# Nanobody edits against archaeal ribosomal protein uL29

The target is uL29, a protein of the archaeal large ribosomal subunit. Its site combines the N-terminal tail with two helical stretches, where hydrophobic side chains lie among charged ones.

Target sequence: MAILRSDEIQGMDDSEMDERLTQLRKELMKINGVLASGGIPEDVGKAREIKRTIARIKTIKTQKTRGMGSKAQIKGKGEVSKKR

Starting nanobody (VHH) sequence: QVQLQESGGGLVQPGGSLRLSCAASGDISSLWYMGWYRQSPGKQRELVATIFDSGTAYHVYSVKGRFTISRENAKNAWYLQMNSLKPEDTGVYYCHARRIGRADSWGQGTQVTVSS

This is the structural model for those sequences.
């Protein structure tokens, strides 16, 4: 179970995905501050779910940037990517 | 189990305002991600807005600037203030909540109709 499903992310344009990433990063910073002050296992679970969601958005964003107007979802990576 | 109950829906003229409320009860201690979805006739349910227990919020572009999600921690409730309503906002609005590692919880829905 993820905070956002892949089909929800696929429906976003680049500006929506960037705004969502900004909000998730803000939330992760808050949770990391709690963890640094002696958080509980539940806080670790929150951080994990947010990190997974961020990674999912970045992956889908990279797929769209590669001009996925073709079916070249067969990845090779190599492509950009991780920079964003 | 978490039970969610929406209220505040109704009929309103274009340009009008409504405030939806969602109250959570039951096993609420791990609620951390809450929101509102809506479903118009003949369409799939779509996201409207979300809020984390910390107060960090997100609104979809079509409602940004008109709708505001908020949370009242002491009451285990969250709200959707809907201003400048348009006929396109008509639909059944569902509150939504997630506990860590658990399935989503949904309310029964409240009808919002924007019509002259």
């Amino acid at each position: 179970m993820a905070i956002l499903r892949s089909d929800e992310i696929q429906g976003m344009d680049d500006s929506e995905m960037d705004e969502r990433l900004t909000q998730l990063r803000k939330e992760l910073m808050k949770i990391n501050g709690v963890l640094a002050s002696g958080g509980i296992p539940e806080d670790v679970g929150k951080a994990r779910e947010i990190k997974r969601t961020i990674a999912r958005i970045k992956t889908i964003k990279t797929q769209k940037t590669r001009g996925m107007g073709s079916k070249a979802q067969i990845k090779g990576k190599g492509e950009v990517s991780k920079k964003r | 189990q978490v039970q969610l109950q929406e209220s505040g829906g109704g009929l309103v003229q274009p340009g009008g305002s409504l405030r939806l409320s969602c109250a959570a009860s039951g096993d609420i201690s791990s609620l951390w991600y809450m929101g509102w979805y809506r479903q118009s006739p003949g369409k799939q349910r779509e996201l409207v807005a979300t809020i984390f227990d910390s107060g960090t919020a997100y609104h979809v572009y079509s409602v940004k600037g008109r709708f505001t999600i908020s949370r009242e921690n002491a009451k285990n409730a969250w709200y959707l203030q809907m201003n400048s309503l348009k006929p396109e906002d008509t639909g059944v609005y569902y509150c939504h909540a997630r506990r860590i590692g658990r399935a989503d919880s949904w309310g029964q829905g409240t009808q919002v109709t924007v019509s002259s």

All structures and binding changes here are computed, not measured. Numbering runs sequentially along each chain and follows no antibody scheme.

At the start, the binder's CDR1 loop sets Trp32 against target Ile3, Lys46, Glu49 and Ile50. CDR2 follows the target helix from Glu19 to Lys30, while CDR3 reaches the tail and target Glu42, Gly45 and Lys46. Each design is built on the running best, initially this nanobody.

## Ser54Thr

Predicted affinity for the Ser54Thr variant stays about the same. This CDR2 position keeps its hydrogen bond to target Glu27, and threonine adds packing against Glu27 and Lys30 without evident benefit. Serine stays.

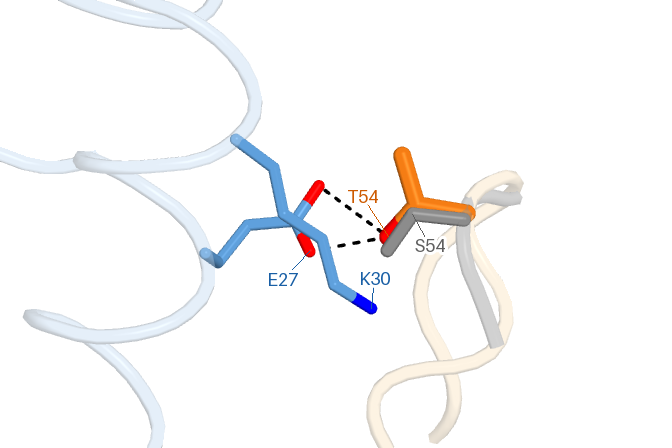
Ser54Thr beside target Glu27 and Lys30, with the old side chain gray, the new one orange and target residues blue. In every panel, a dashed line is a polar contact in that particular model; the text goes by what most predictions agree on, which may be fewer bonds.

## Tyr33Val

Modelled engagement of the target by the Tyr33Val variant is essentially unchanged. In CDR1, tyrosine rests on target Ile3 and hydrogen-bonds to Arg20, whereas valine makes no lasting contact. Tyrosine therefore seems dispensable, though the edit is not kept.

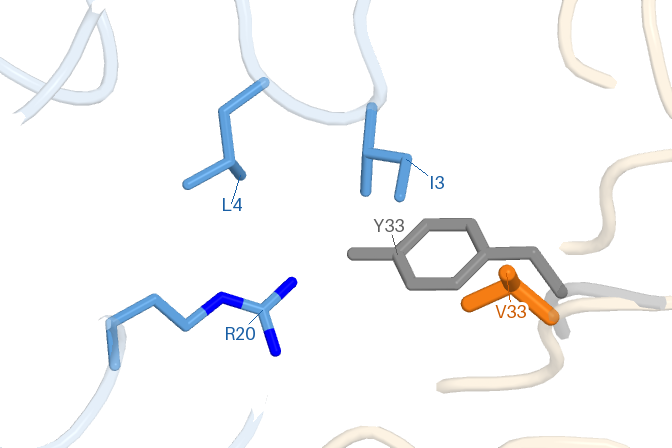
Tyr33Val with target Ile3, Leu4 and Arg20.

## Tyr33Ile

Tyr33Ile improves predicted binding over the running best. Isoleucine gives up the bond to target Arg20 but, being one carbon larger than valine, still reaches Ile3, plausibly a good hydrophobic match. Elsewhere, binder Tyr61 meets target Glu16, while binder Phe52 and Arg98 lose their contacts with target Ile3. The edit is carried forward.

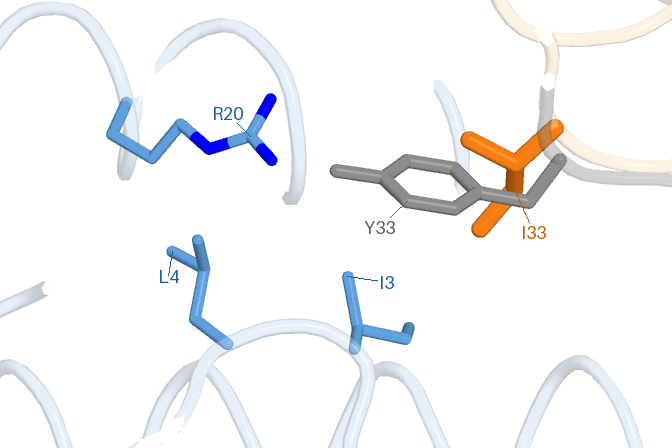
Tyr33Ile with target Ile3, Leu4 and Arg20.

## Ile100Tyr

With Ile100Tyr, the modelled complex seems more tightly bound. In the running best, this CDR3 isoleucine touches target Glu42 and Lys46; tyrosine covers Gly45 as well. Glycine leaves a helix surface open, which may suit a flat ring. Binder Thr50 loses its hydrogen bond to target Arg20, but the design becomes the running best.

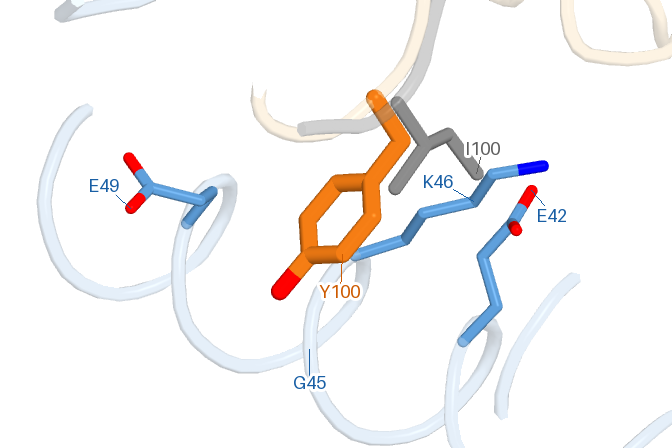
Ile100Tyr with target Glu42, Gly45, Lys46 and Glu49.

## Ala57His, Tyr58Ala and Tyr100Asn

Together, Ala57His, Tyr58Ala and Tyr100Asn are predicted to make the nanobody bind far worse. In CDR2, position 57 only grazes target Gln23 either way, while position 58 keeps Gln23 but loses Glu19 and Arg20. Binder Asn100 trades the ring's packing for a glancing touch on target Asp43.

Other contacts shift too, with binder Trp32 leaving target Ile50. Removing two broad side chains probably costs surface, but the blame cannot be apportioned here. None of the edits is kept.

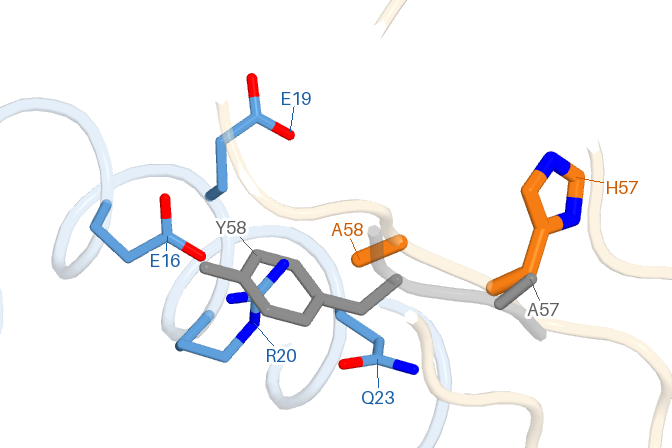
Tyr58Ala and Ala57His with target Glu16, Glu19, Arg20 and Gln23.

## Phe52His, Ala57Tyr and Tyr100Lys

Predicted affinity for the variant with Phe52His, Ala57Tyr and Tyr100Lys drops steeply. No reliable bound arrangement emerges, so its contacts are unknown. Beforehand, Phe52 in CDR2 lies against target Gln23, Leu24, Glu27 and Ile50. A more polar ring may suit that partly hydrophobic patch poorly, though either other edit could contribute. The design is set aside.

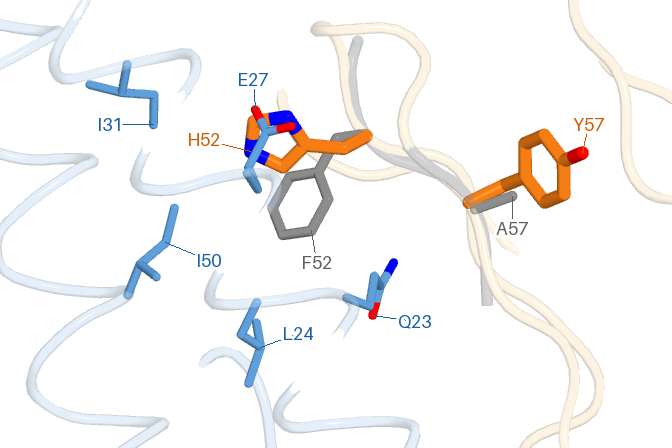
Phe52His and Ala57Tyr, overlaid on the earlier design's pose, with target Gln23, Leu24, Glu27, Ile31 and Ile50.

## Phe52Pro

Phe52Pro sharply weakens computed binding versus the running best. Of phenylalanine's target partners, proline retains only Glu27. Binder Asp53 no longer sits close to that like-charged glutamate, but any relief seems outweighed by lost packing and perhaps by proline's constraint on the backbone. Phenylalanine stays.

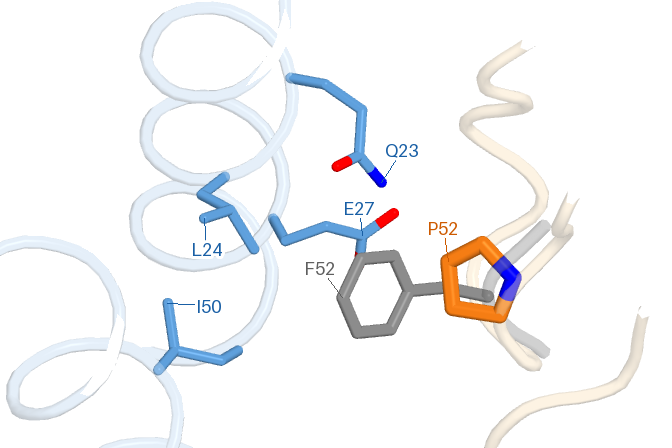
Phe52Pro with target Gln23, Leu24, Glu27 and Ile50.

## Phe52Pro, Gly55Thr and Arg98Phe

With Phe52Pro, Gly55Thr and Arg98Phe, the complex is predicted to be much more loosely bound, and the binder cannot be placed with confidence. In the running best, Gly55 in CDR2 brushes target Lys30, and Arg98 in CDR3 hydrogen-bonds to the backbone of target Met1 and Ala2. Phe52Pro is very costly alone, so little can be learned about its companions. All are dropped.

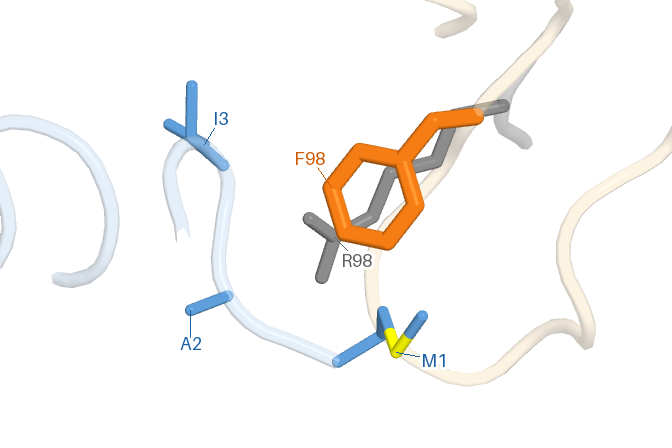
Arg98Phe, overlaid on the earlier design's pose, with target Met1, Ala2 and Ile3.

## Tyr100Phe

Tyr100Phe is expected to make little difference to how the nanobody binds. Phenylalanine covers target Glu42, Gly45 and Lys46 just as tyrosine does, suggesting that the ring does the work and the hydroxyl adds little. The running best keeps tyrosine.

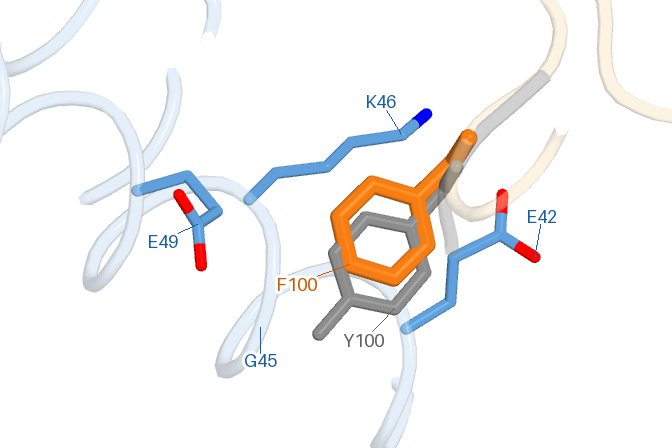
Tyr100Phe with target Glu42, Gly45, Lys46 and Glu49.

## Tyr100Asn

Predicted affinity for the Tyr100Asn variant goes down. Asparagine hydrogen-bonds to the backbone of target Glu42 and still touches Lys46, but leaves Gly45 uncovered. The new bond apparently cannot replace a ring lying along the helix, and the edit is not kept.

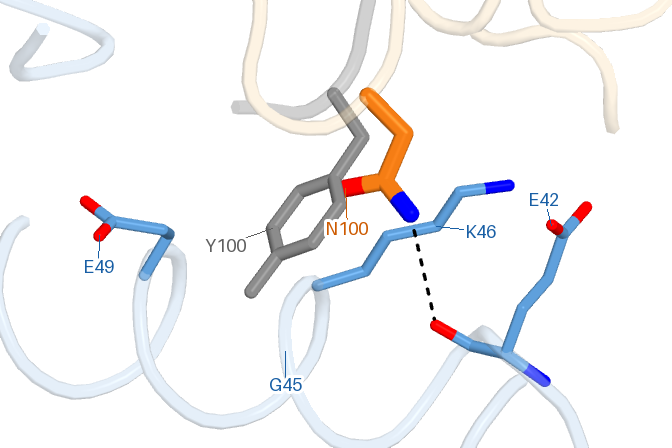
Tyr100Asn with target Glu42, Gly45, Lys46 and Glu49.

## Tyr58Leu, Arg98Leu and Ala103Gly

With Tyr58Leu, Arg98Leu and Ala103Gly, modelled engagement of the target strengthens. Binder Leu58 preserves tyrosine's packing against target Glu19, Arg20 and Gln23. Binder Leu98 exchanges arginine's backbone hydrogen bonds for hydrophobic contact with target Ile3. In CDR3, Gly103 just reaches target Met1, where alanine has no steady partner.

Extra nonpolar cover for target Ile3 is a plausible explanation, but no design isolates these edits. All three are carried forward.

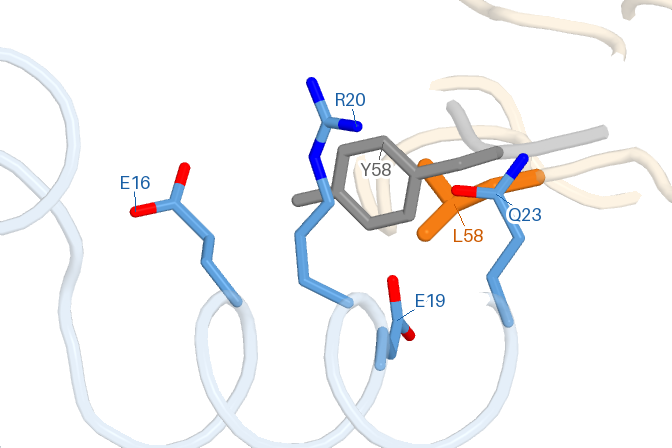
Tyr58Leu with target Glu16, Glu19, Arg20 and Gln23.

## Ile33Val, Tyr100Asn and Gly103Asn

Under Ile33Val, Tyr100Asn and Gly103Asn, predicted binding deteriorates greatly versus the running best. Binder Val33 loses target Ile3, and binder Asn100 holds only target Glu42, through packing and a backbone hydrogen bond. Position 103 still just skims target Met1.

Binder Tyr37 gains contact with target Glu8, but binder Ser54 and Thr56 lose backbone hydrogen bonds to target Lys30 and Gln23. Tyr100Asn, already unfavorable alone, probably explains part of the decline. The running best stands.

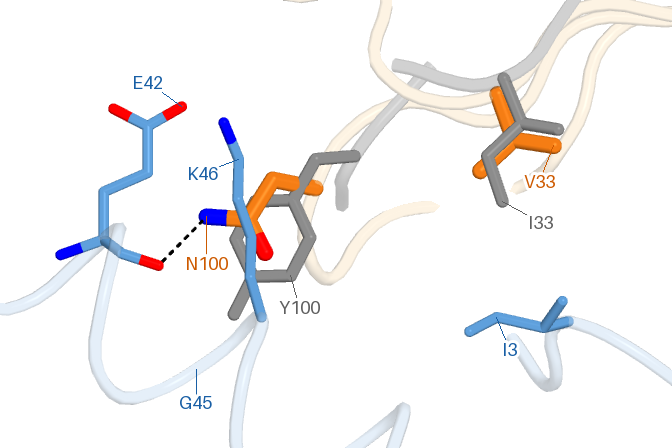
Tyr100Asn and Ile33Val with target Ile3, Glu42, Gly45 and Lys46.

## Ile33Arg

With Ile33Arg, the computed complex seems far more loosely bound, and its geometry is uncertain. A long, charged side chain is probably a poor neighbor for target Ile3, and nearby target Arg20 may repel it. Isoleucine stays.

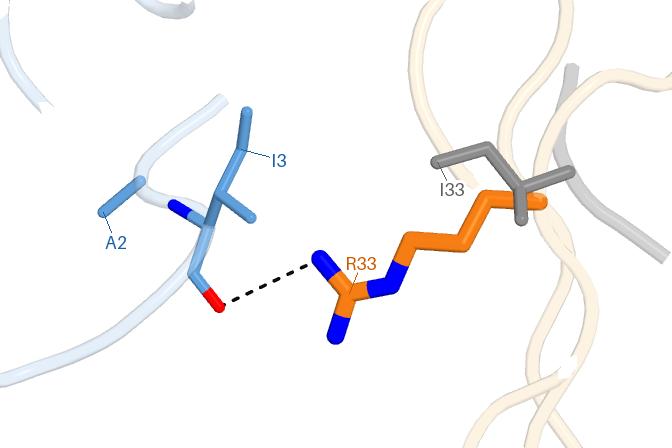
Ile33Arg with target Ala2 and Ile3.

## Trp32Thr, Leu58Gly and Leu98Gln

Trp32Thr, Leu58Gly and Leu98Gln make the nanobody a much poorer binder in the prediction, with no dependable placement on the target. The edits shrink the large CDR1 side chain, remove the one beside target Glu19, Arg20 and Gln23, and put a polar amide where leucine meets target Ile3. Any of these could matter, and none is kept.

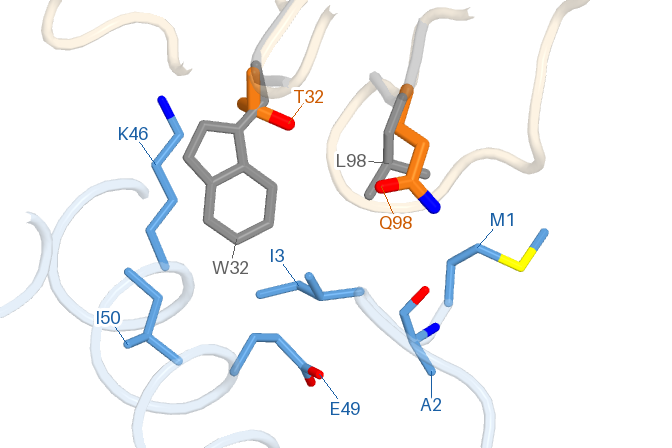
Trp32Thr and Leu98Gln, overlaid on the earlier design's pose, with target Met1, Ala2, Ile3, Lys46, Glu49 and Ile50.

## Trp32Gln

Predicted affinity for the Trp32Gln variant falls a long way, leaving no trustworthy structure to inspect. Tryptophan bridges Ile3 on the target's tail and Lys46, Glu49 and Ile50 on its helix. Smaller, polar glutamine presumably cannot fill that space, so tryptophan stays.

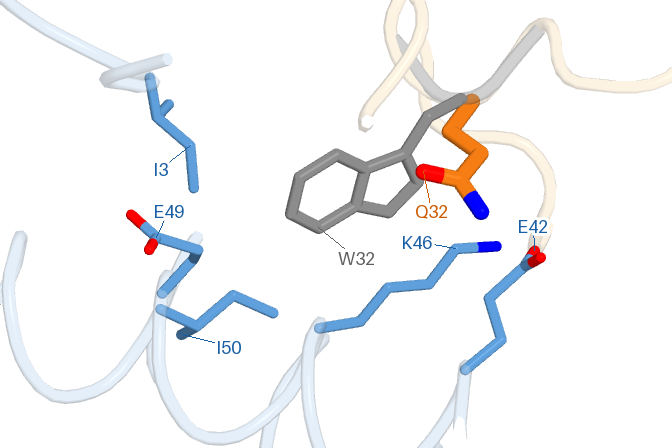
Trp32Gln, overlaid on the earlier design's pose, with target Ile3, Glu42, Lys46, Glu49 and Ile50.

## Phe52Trp

Computed engagement of the target by the Phe52Trp variant wanes severely. In the running best, phenylalanine touches target Gln23, Leu24 and Glu27; tryptophan loses Gln23 and adds Ile3 and Ile50. Meanwhile, binder Ser54 and Thr56 lose their backbone hydrogen bonds, and binder Leu58 leaves target Glu19. The larger ring may gain its contacts by prying CDR2 away from the helix. It is not kept.

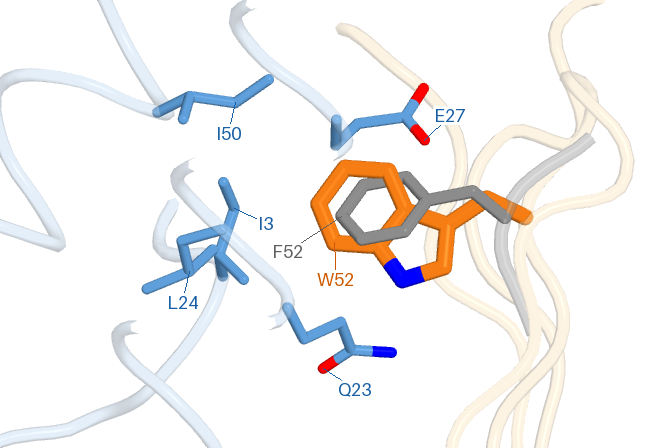
Phe52Trp with target Ile3, Gln23, Leu24, Glu27 and Ile50.

## Ala57Pro

Ala57Pro weakens predicted binding versus the running best. Both residues hardly reach target Gln23, so the effect looks indirect. Binder Phe52 loses target Gln23 and the backbone hydrogen bonds at binder Ser54 and Thr56 disappear, although binder Leu47 gains target Glu8. Proline's rigidity may distort CDR2. Alanine stays.

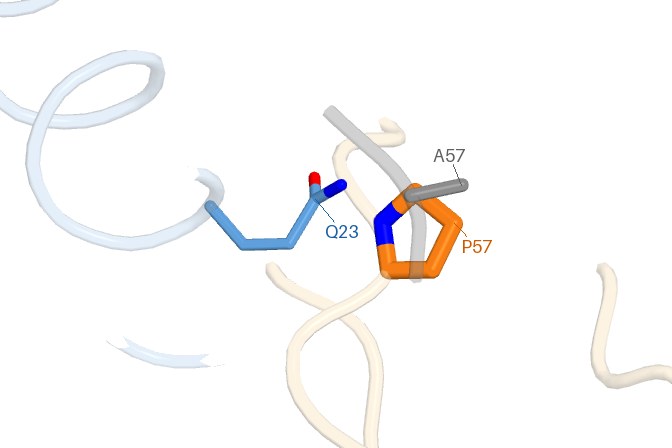
Ala57Pro with target Gln23.

## Leu58Arg

With Leu58Arg, the modelled complex seems much more loosely bound, and no convincing binding position appears. Leucine, like tyrosine before it, lies against target Glu19, Arg20 and Gln23. Arginine could in principle pair with the glutamate, but repulsion from target Arg20 or the cost of burying a charge may dominate. The edit is dropped.

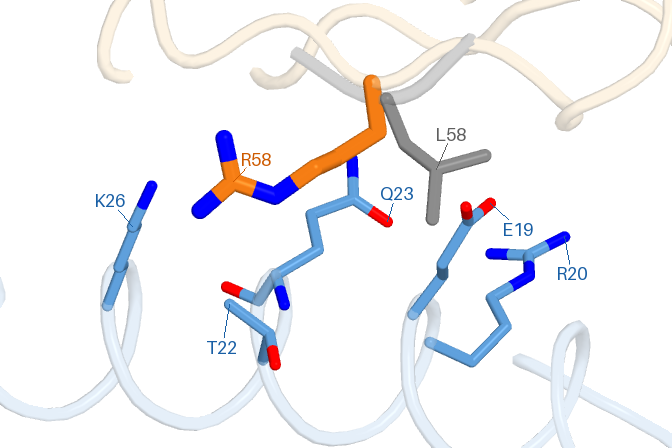
Leu58Arg, overlaid on the earlier design's pose, with target Glu19, Arg20, Thr22, Gln23 and Lys26.

## The resulting design

The best design overall carries Tyr33Ile, Tyr58Leu, Arg98Leu, Ile100Tyr and Ala103Gly. It is predicted to bind far better than the starting nanobody, with moderate confidence in the modelled interface.

Final sequence: QVQLQESGGGLVQPGGSLRLSCAASGDISSLWIMGWYRQSPGKQRELVATIFDSGTALHVYSVKGRFTISRENAKNAWYLQMNSLKPEDTGVYYCHALRYGRGDSWGQGTQVTVSS

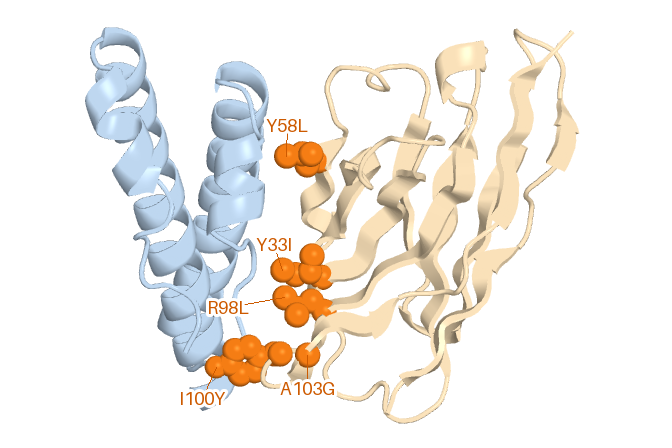
The whole final complex, with the target pale blue, the binder pale orange and side chains that differ from the start as orange spheres.

## What this target wants from a binder

The predictions favor hydrophobic cover for target Ile3, supplied by binder Trp32, Ile33 and Leu98. Single edits support the tryptophan and isoleucine, whereas Leu98 is supported only in combination. At binder position 100 they favor an aromatic ring over target Gly45, with tyrosine and phenylalanine about equal.

Along the other helix, they favor phenylalanine at binder position 52, where both proline and the larger tryptophan fare far worse, and a substantial uncharged side chain at 58, such as leucine or tyrosine. Binder Ser54 and Thr56 supply small hydroxyl side chains and hydrogen bonds around target Gln23, Glu27 and Lys30. Salt bridges from binder Asp53 to target Lys46 and from binder Lys64 to target Glu19 appear in both the starting and final models, but their value is untested.

The predictions argue against arginine at binder positions 33 and 58, smaller polar residues at 32 and 100, and proline at 52 or 57. They also disfavor edits that add contacts in one place while costing CDR2 its backbone hydrogen bonds with the target.